The target was an acetyltransferase (GNAT) family protein from Bacteroidota.

Target sequence: MKYLIRKCEERDLENLISLCAKHAAYEQAAHSQTGKAEALKHLLFKENPPLFCWIIDIDRQAAGYFSYTFDYSTWDAQNFLYLDCLYIEANFRGLGIGEEVFKKLRRIAEQENCINIQWQTPSSNEAAIRFYHRMGAQSFQKQRFCLRIAAKDERP

Starting minibinder sequence: ENVVAEQFDDDEFRAAGLEPPPLADDEVAWAQEDDRGRMRYVVARRDASAEEVIALVEAERARS

The two are predicted to dock like this:
Amino acid sequence: MKYLIRKCEERDLENLISLCAKHAAYEQAAHSQTGKAEALKHLLFKENPPLFCWIIDIDRQAAGYFSYTFDYSTWDAQNFLYLDCLYIEANFRGLGIGEEVFKKLRRIAEQENCINIQWQTPSSNEAAIRFYHRMGAQSFQKQRFCLRIAAKDERP
Amino acid sequence: ENVVAEQFDDDEFRAAGLEPPPLADDEVAWAQEDDRGRMRYVVARRDASAEEVIALVEAERARS
Repeated sequence: MKYLIRKCEERDLENLISLCAKHAAYEQAAHSQTGKAEALKHLLFKENPPLFCWIIDIDRQAAGYFSYTFDYSTWDAQNFLYLDCLYIEANFRGLGIGEEVFKKLRRIAEQENCINIQWQTPSSNEAAIRFYHRMGAQSFQKQRFCLRIAAKDERP
Repeated sequence: ENVVAEQFDDDEFRAAGLEPPPLADDEVAWAQEDDRGRMRYVVARRDASAEEVIALVEAERARS
């Protein structure tokens, strides 16, 4: 198989939005596309962006994407790479693309002097968990909490 | 059997033990690891298609 791993560019925004919707559907998560293209444009393409996104390009298709941020660990006194999203279209899974993505992520993390790469996956996704363990990752169970913050137009 | 090329920046070249190639604003470097673990690269226009980049990468692999 022949493919590229390349930085997401403005021309990719429509395809990225489509991939995000498919990714959310795959995880059975609610997803709204309203205003997301403009919001993502500002996050990804401004000077010193806080969010980074790459495209997996197969046969002129955006066949997948991954996104990450850098965060800090107080306990380690060091930064780490947080993998926010990794999604590959179903017909391109099982072909070694995930391994190549992690090779890229390791290079990025090393360059940024990160102590590690951290991410989450649903516990029901046994195939992905087996893949991550084969790559040498250790898994830990934690409760993920989300406290909603009301939007400015909803506040009294 | 898979042919993959990754976009590389200057720091990635240096980490691989390579001198980063000079790039114009409209150019991108694409790197691939060969069968011996050595990093090979080509430079292409930013607007090059995936097919054009892969063809350059394959030609670069064939030189060795």

The structures and binding outcomes were estimated computationally, and none was measured.

The first step applied D11->S/D47->Q to the starting design, the initial template. D11, in the binder's first helix, grazed target Q111, while loop residue D47 had no steady partner. Predicted binding fell far below the template's. The variant could not be confidently placed on the target, and the sparse original contacts did not explain why.

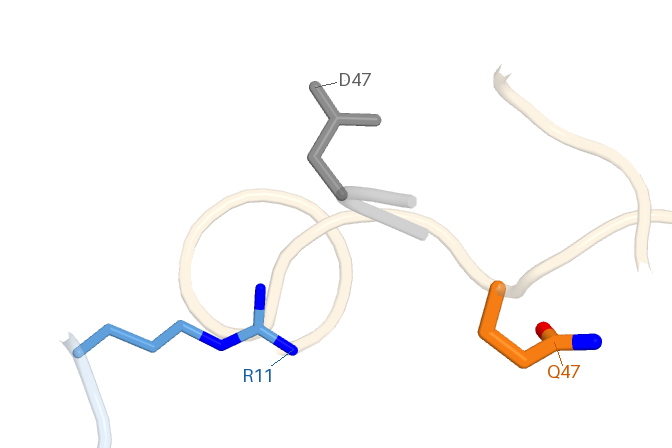
D47->Q is overlaid on the template's pose near target R11, with the old side chain gray, the new orange and the target blue. The close-ups each come from a single predicted structure, whose polar contacts are dashed; the text goes by what most predictions agree on, which may be fewer bonds.

Step two, D47->L, changed that loop residue alone. Its computed effect on binding was strongly unfavorable, again with no reliable pose. Since both replacements accompanied large losses, the aspartate may have supported the loop's shape, as its short polar side chain often does.

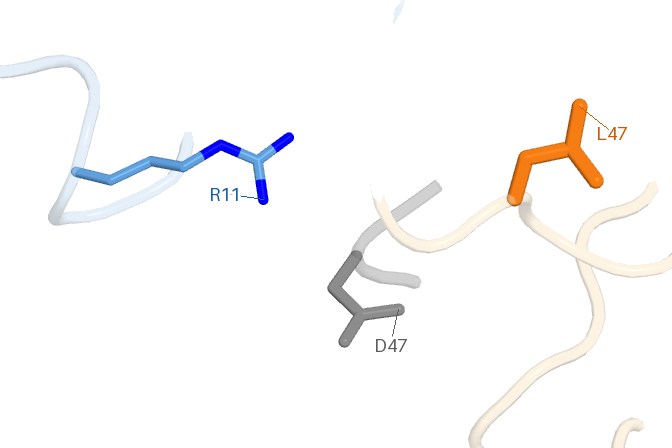
D47->L is overlaid on the template's pose near target R11.

Step three was E1->D/V3->G. Both binder residues made backbone hydrogen bonds to target M1, and V3 also bonded to target Y3 and lay against K2. Modelled association was on par with the template, which was retained. D1 had no steady contact, and G3 kept only the bond to Y3, suggesting that the strand's tip could loosen at little cost.

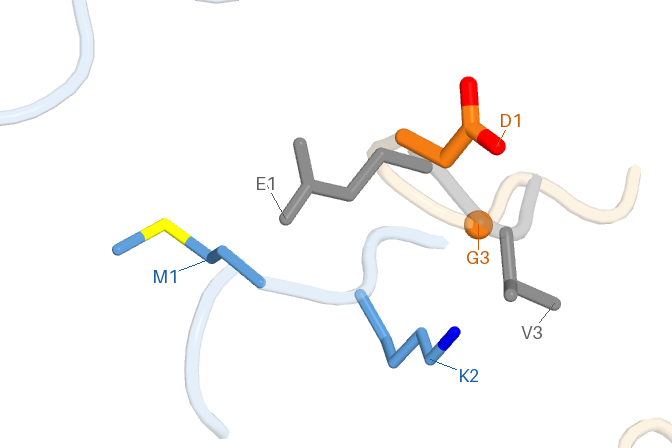
E1->D/V3->G is shown with target M1 and K2.

Step four, I54->A, shortened a second-helix residue resting on target K2 and L4. It neither helped nor hurt predicted binding appreciably and was not kept. A54 still touched K2, and binder A50 gained contacts with target K2 and Y3, perhaps offsetting the loss of L4 packing and of hydrogen bonds near the binder's N-terminus.

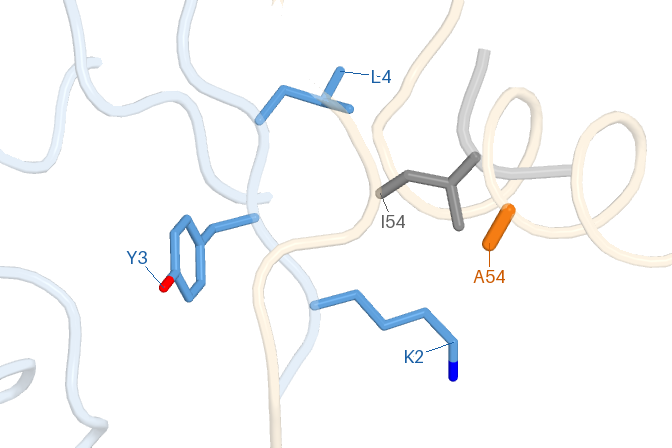
I54->A is shown with target K2, Y3 and L4.

In step five, V53->L enlarged a neighboring residue that also touched target L4. Expected binding went down relative to the template. No dependable pose emerged, possibly because leucine was too long for the space valine filled.

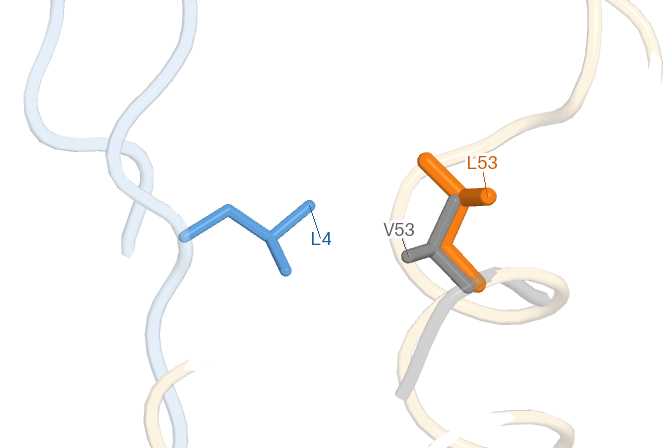
V53->L is shown beside target L4.

Step six was V4->A/A15->H. V4, in the binder's first strand, contacted target Y3, I5 and E100, whereas A15, in the first helix, had no steady partner. The computed effect was favorable, and this variant became the template. A4 touched target K2 and made a backbone bond to Y3 as the strand pairing rearranged, while H15 reached target E110 and Q111. Either change could have supplied the gain.

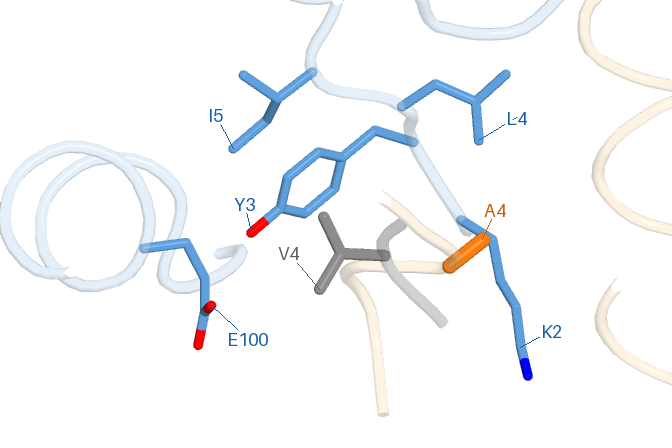
V4->A is shown with target K2, Y3, L4, I5 and E100.

Step seven, A5->G, altered a strand residue whose backbone paired with target I5. Predicted association was disfavored relative to the template. The backbone bond survived, so the cost may have come from glycine's flexibility and poor strand propensity.

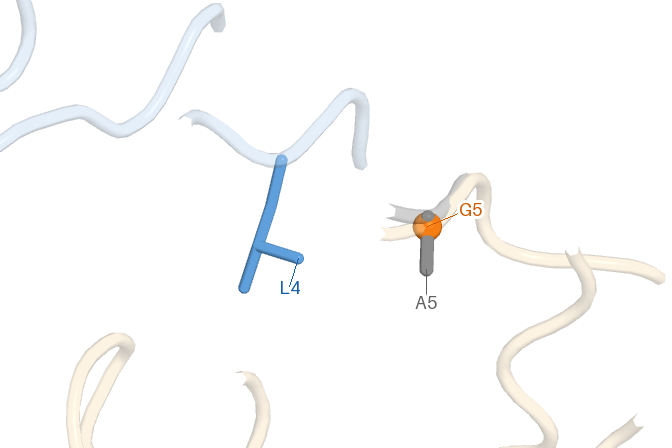
A5->G is shown beside target L4.

Step eight, A5->D/E51->Q, changed the same residue along with a second-helix glutamate that brushed target R60. The pair hurt modelled binding. The binder adopted a different pose, with D5 hydrogen-bonding to the backbone of target G94, L95, G96, G98 and E99, and Q51 to that of target M1. The aspartate may have favored this competing site, although its effect was not isolated.

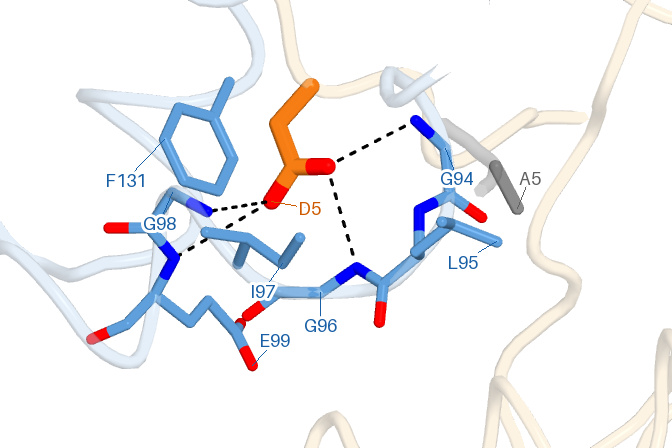
A5->D is shown near target G94 to E99 and F131, with the old binder overlaid on the new pose.

Step nine was Q7->E/W30->V. Binder Q7 hydrogen-bonded with target I5, K7 and K104, and W30, in the second strand, covered target L4 and R6. Predicted binding dropped far below the template's, leaving no credible pose. Glutamate lacked glutamine's amide donor and valine lacked the broad ring, so either could have undermined the interface.

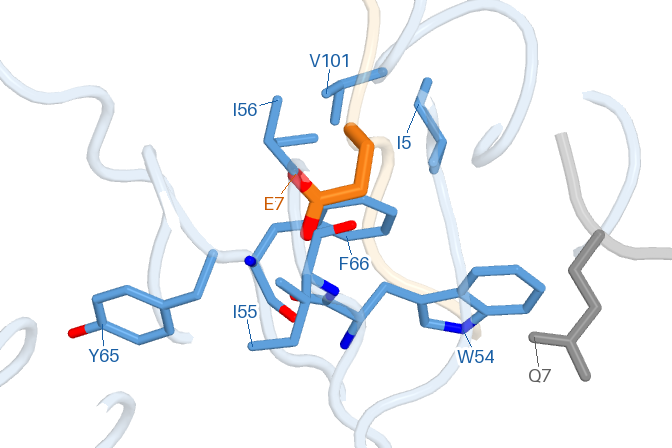
Q7->E is overlaid on the template's pose among target residues including I5, W54 and V101.

Step ten, W30->Y, exchanged the ring over target L4 and R6 for a smaller one. The effect on expected binding was favorable, and the template acquired Y30. Tyrosine kept both contacts, while binder Q7 and E12 gained packing against target W54 and R107, respectively. The smaller aromatic perhaps let the surrounding interface settle more closely.

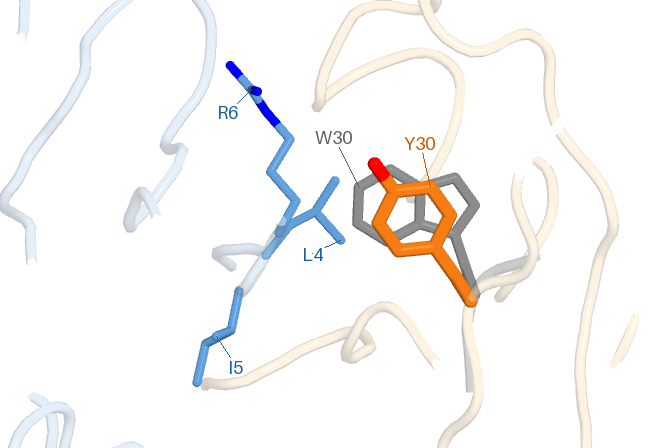
W30->Y is shown with target L4, I5 and R6.

In step eleven, F8->M replaced a loop residue lying against target R107. Modelled association was favored over the template, and M8 was carried forward. Methionine only grazed target K104, but binder E1 and V3 recovered their original backbone pairing while N2 released target Y3. The benefit therefore seemed indirect, arising from the strand's alignment.

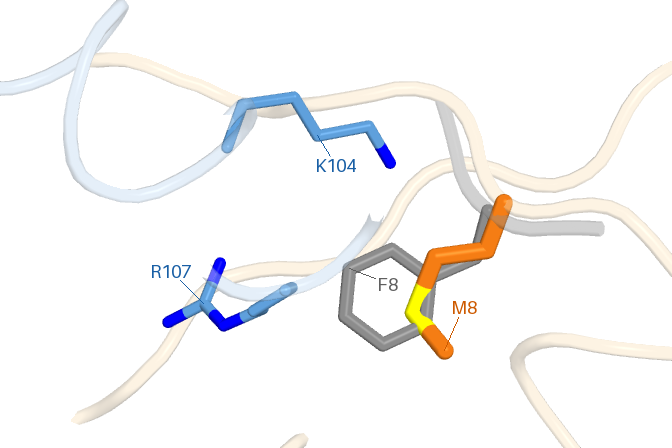
F8->M is shown with target K104 and R107.

Step twelve, D9->S, changed a loop aspartate that formed a salt bridge with target K7. It hurt computed binding. Serine merely brushed target K7 and Q111, and binder E33 lost its bridge to target R107. A negative charge facing K7 thus appeared useful.

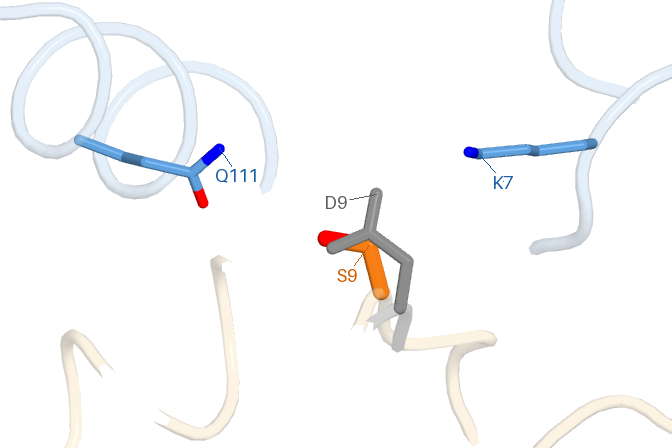
D9->S is shown with target K7 and Q111.

Step thirteen was A4->L/H15->N, at binder positions then touching target Y3 and Q111, respectively. Predicted binding declined from the template's. L4 reached target Y3, I5 and E100, much as valine had, but N15 scarcely met Q111, and binder E1 and N2 lost hydrogen bonds to target M1 and L95. Either bulk at position 4 or the loss of histidine could have been responsible.

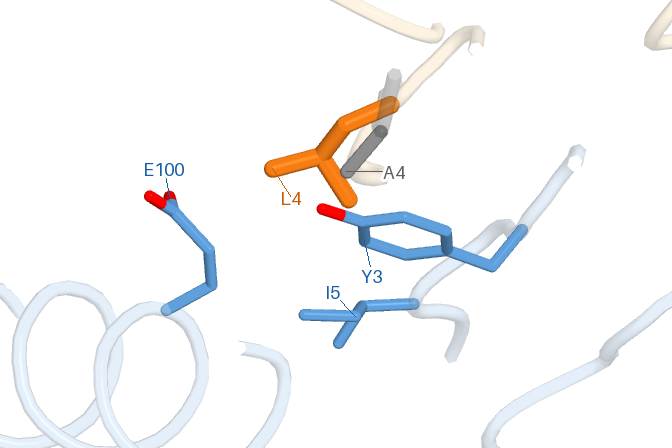
A4->L is shown with target Y3, I5 and E100.

Step fourteen, E52->Q, neutralized a second-helix residue salt-bridged to target R60. The modelled effect on binding was unfavorable. Q52 had no steady contact, and the first strand's pairing shifted. Because the two side chains were similar in size, the missing charge was the likely cause.

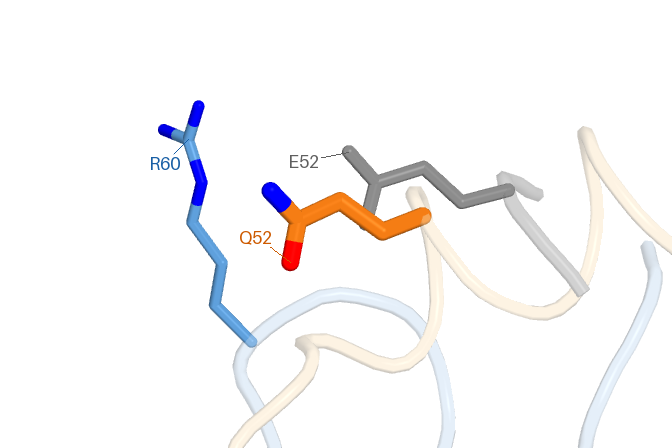
E52->Q is shown with target R60.

In step fifteen, A48->E altered a loop residue lightly touching target L4 and R60. Expected association was disfavored relative to the template. E48 found no lasting partner, and the first strand again shifted. The loop may have accommodated a small residue more easily.

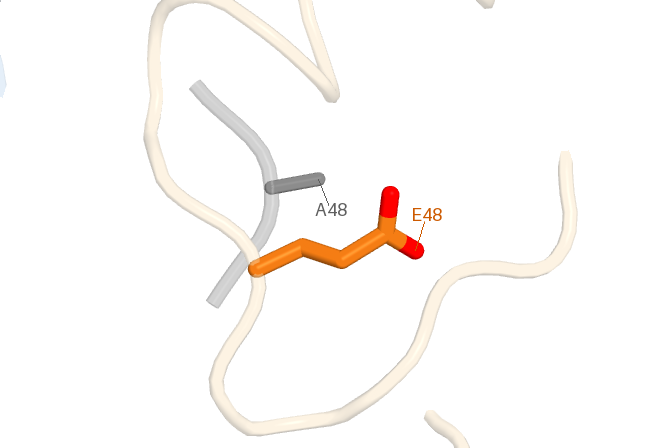
A48->E is shown with no target residue near enough to draw.

Step sixteen was E33->Y/Y41->F. E33, in the binder's second strand, formed a salt bridge with target R107, while Y41, in the third, had no steady target contact. The pair helped predicted binding and was kept. Y33 lay against R107, plausibly because aromatic rings pair well with arginine's flat, charged group. F41 gained no steady contact but might have affected the fold, so neither substitution could be credited alone.

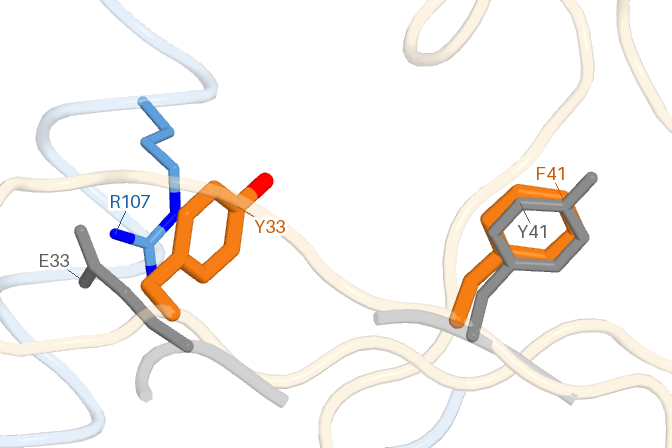
E33->Y/Y41->F is shown with target R107.

The best design carried V4->A/F8->M/A15->H/W30->Y/E33->Y/Y41->F. Its interface was confidently modelled, and its predicted binding was far better than the starting design's.

Final sequence: ENVAAEQMDDDEFRHAGLEPPPLADDEVAYAQYDDRGRMRFVVARRDASAEEVIALVEAERARS

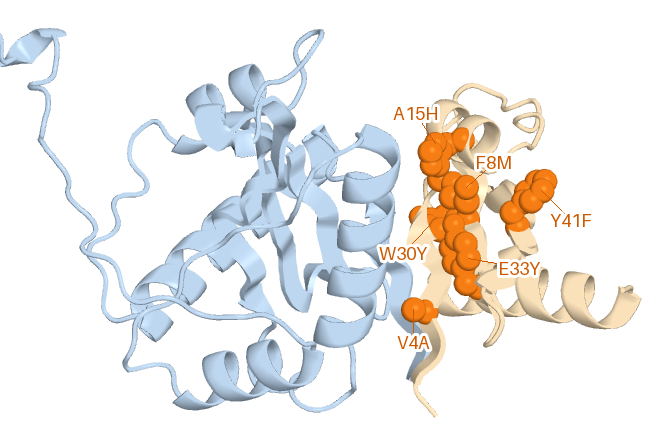
The final complex shows the target in pale blue, the binder in pale orange and the substituted side chains as orange spheres.

Overall, the predictions favored a binder whose residues 1 to 7 paired through the backbone with target M1, Y3 and I5, with alanine at 5 and glutamine at 7; only the tip appeared free to loosen. Beside this strand, they favored methionine over phenylalanine at 8, tyrosine at 30 over target L4 and R6, and valine at 53 against L4. Acidic residues at 9 and 52 suited target K7 and R60, while binder E6 and E12 paired with target K104. Alanine at 4, histidine at 15 near target Q111 and tyrosine at 33 against target R107 were supported only by paired substitutions.

The predictions argued against glycine at binder position 5, leucine at 53, glutamate at 48, neutralizing D9 or E52, and replacing D47, despite its sparse target contacts. Aspartate at 5, glutamate at 7 and valine at 30 were also suspect, although none was tested alone.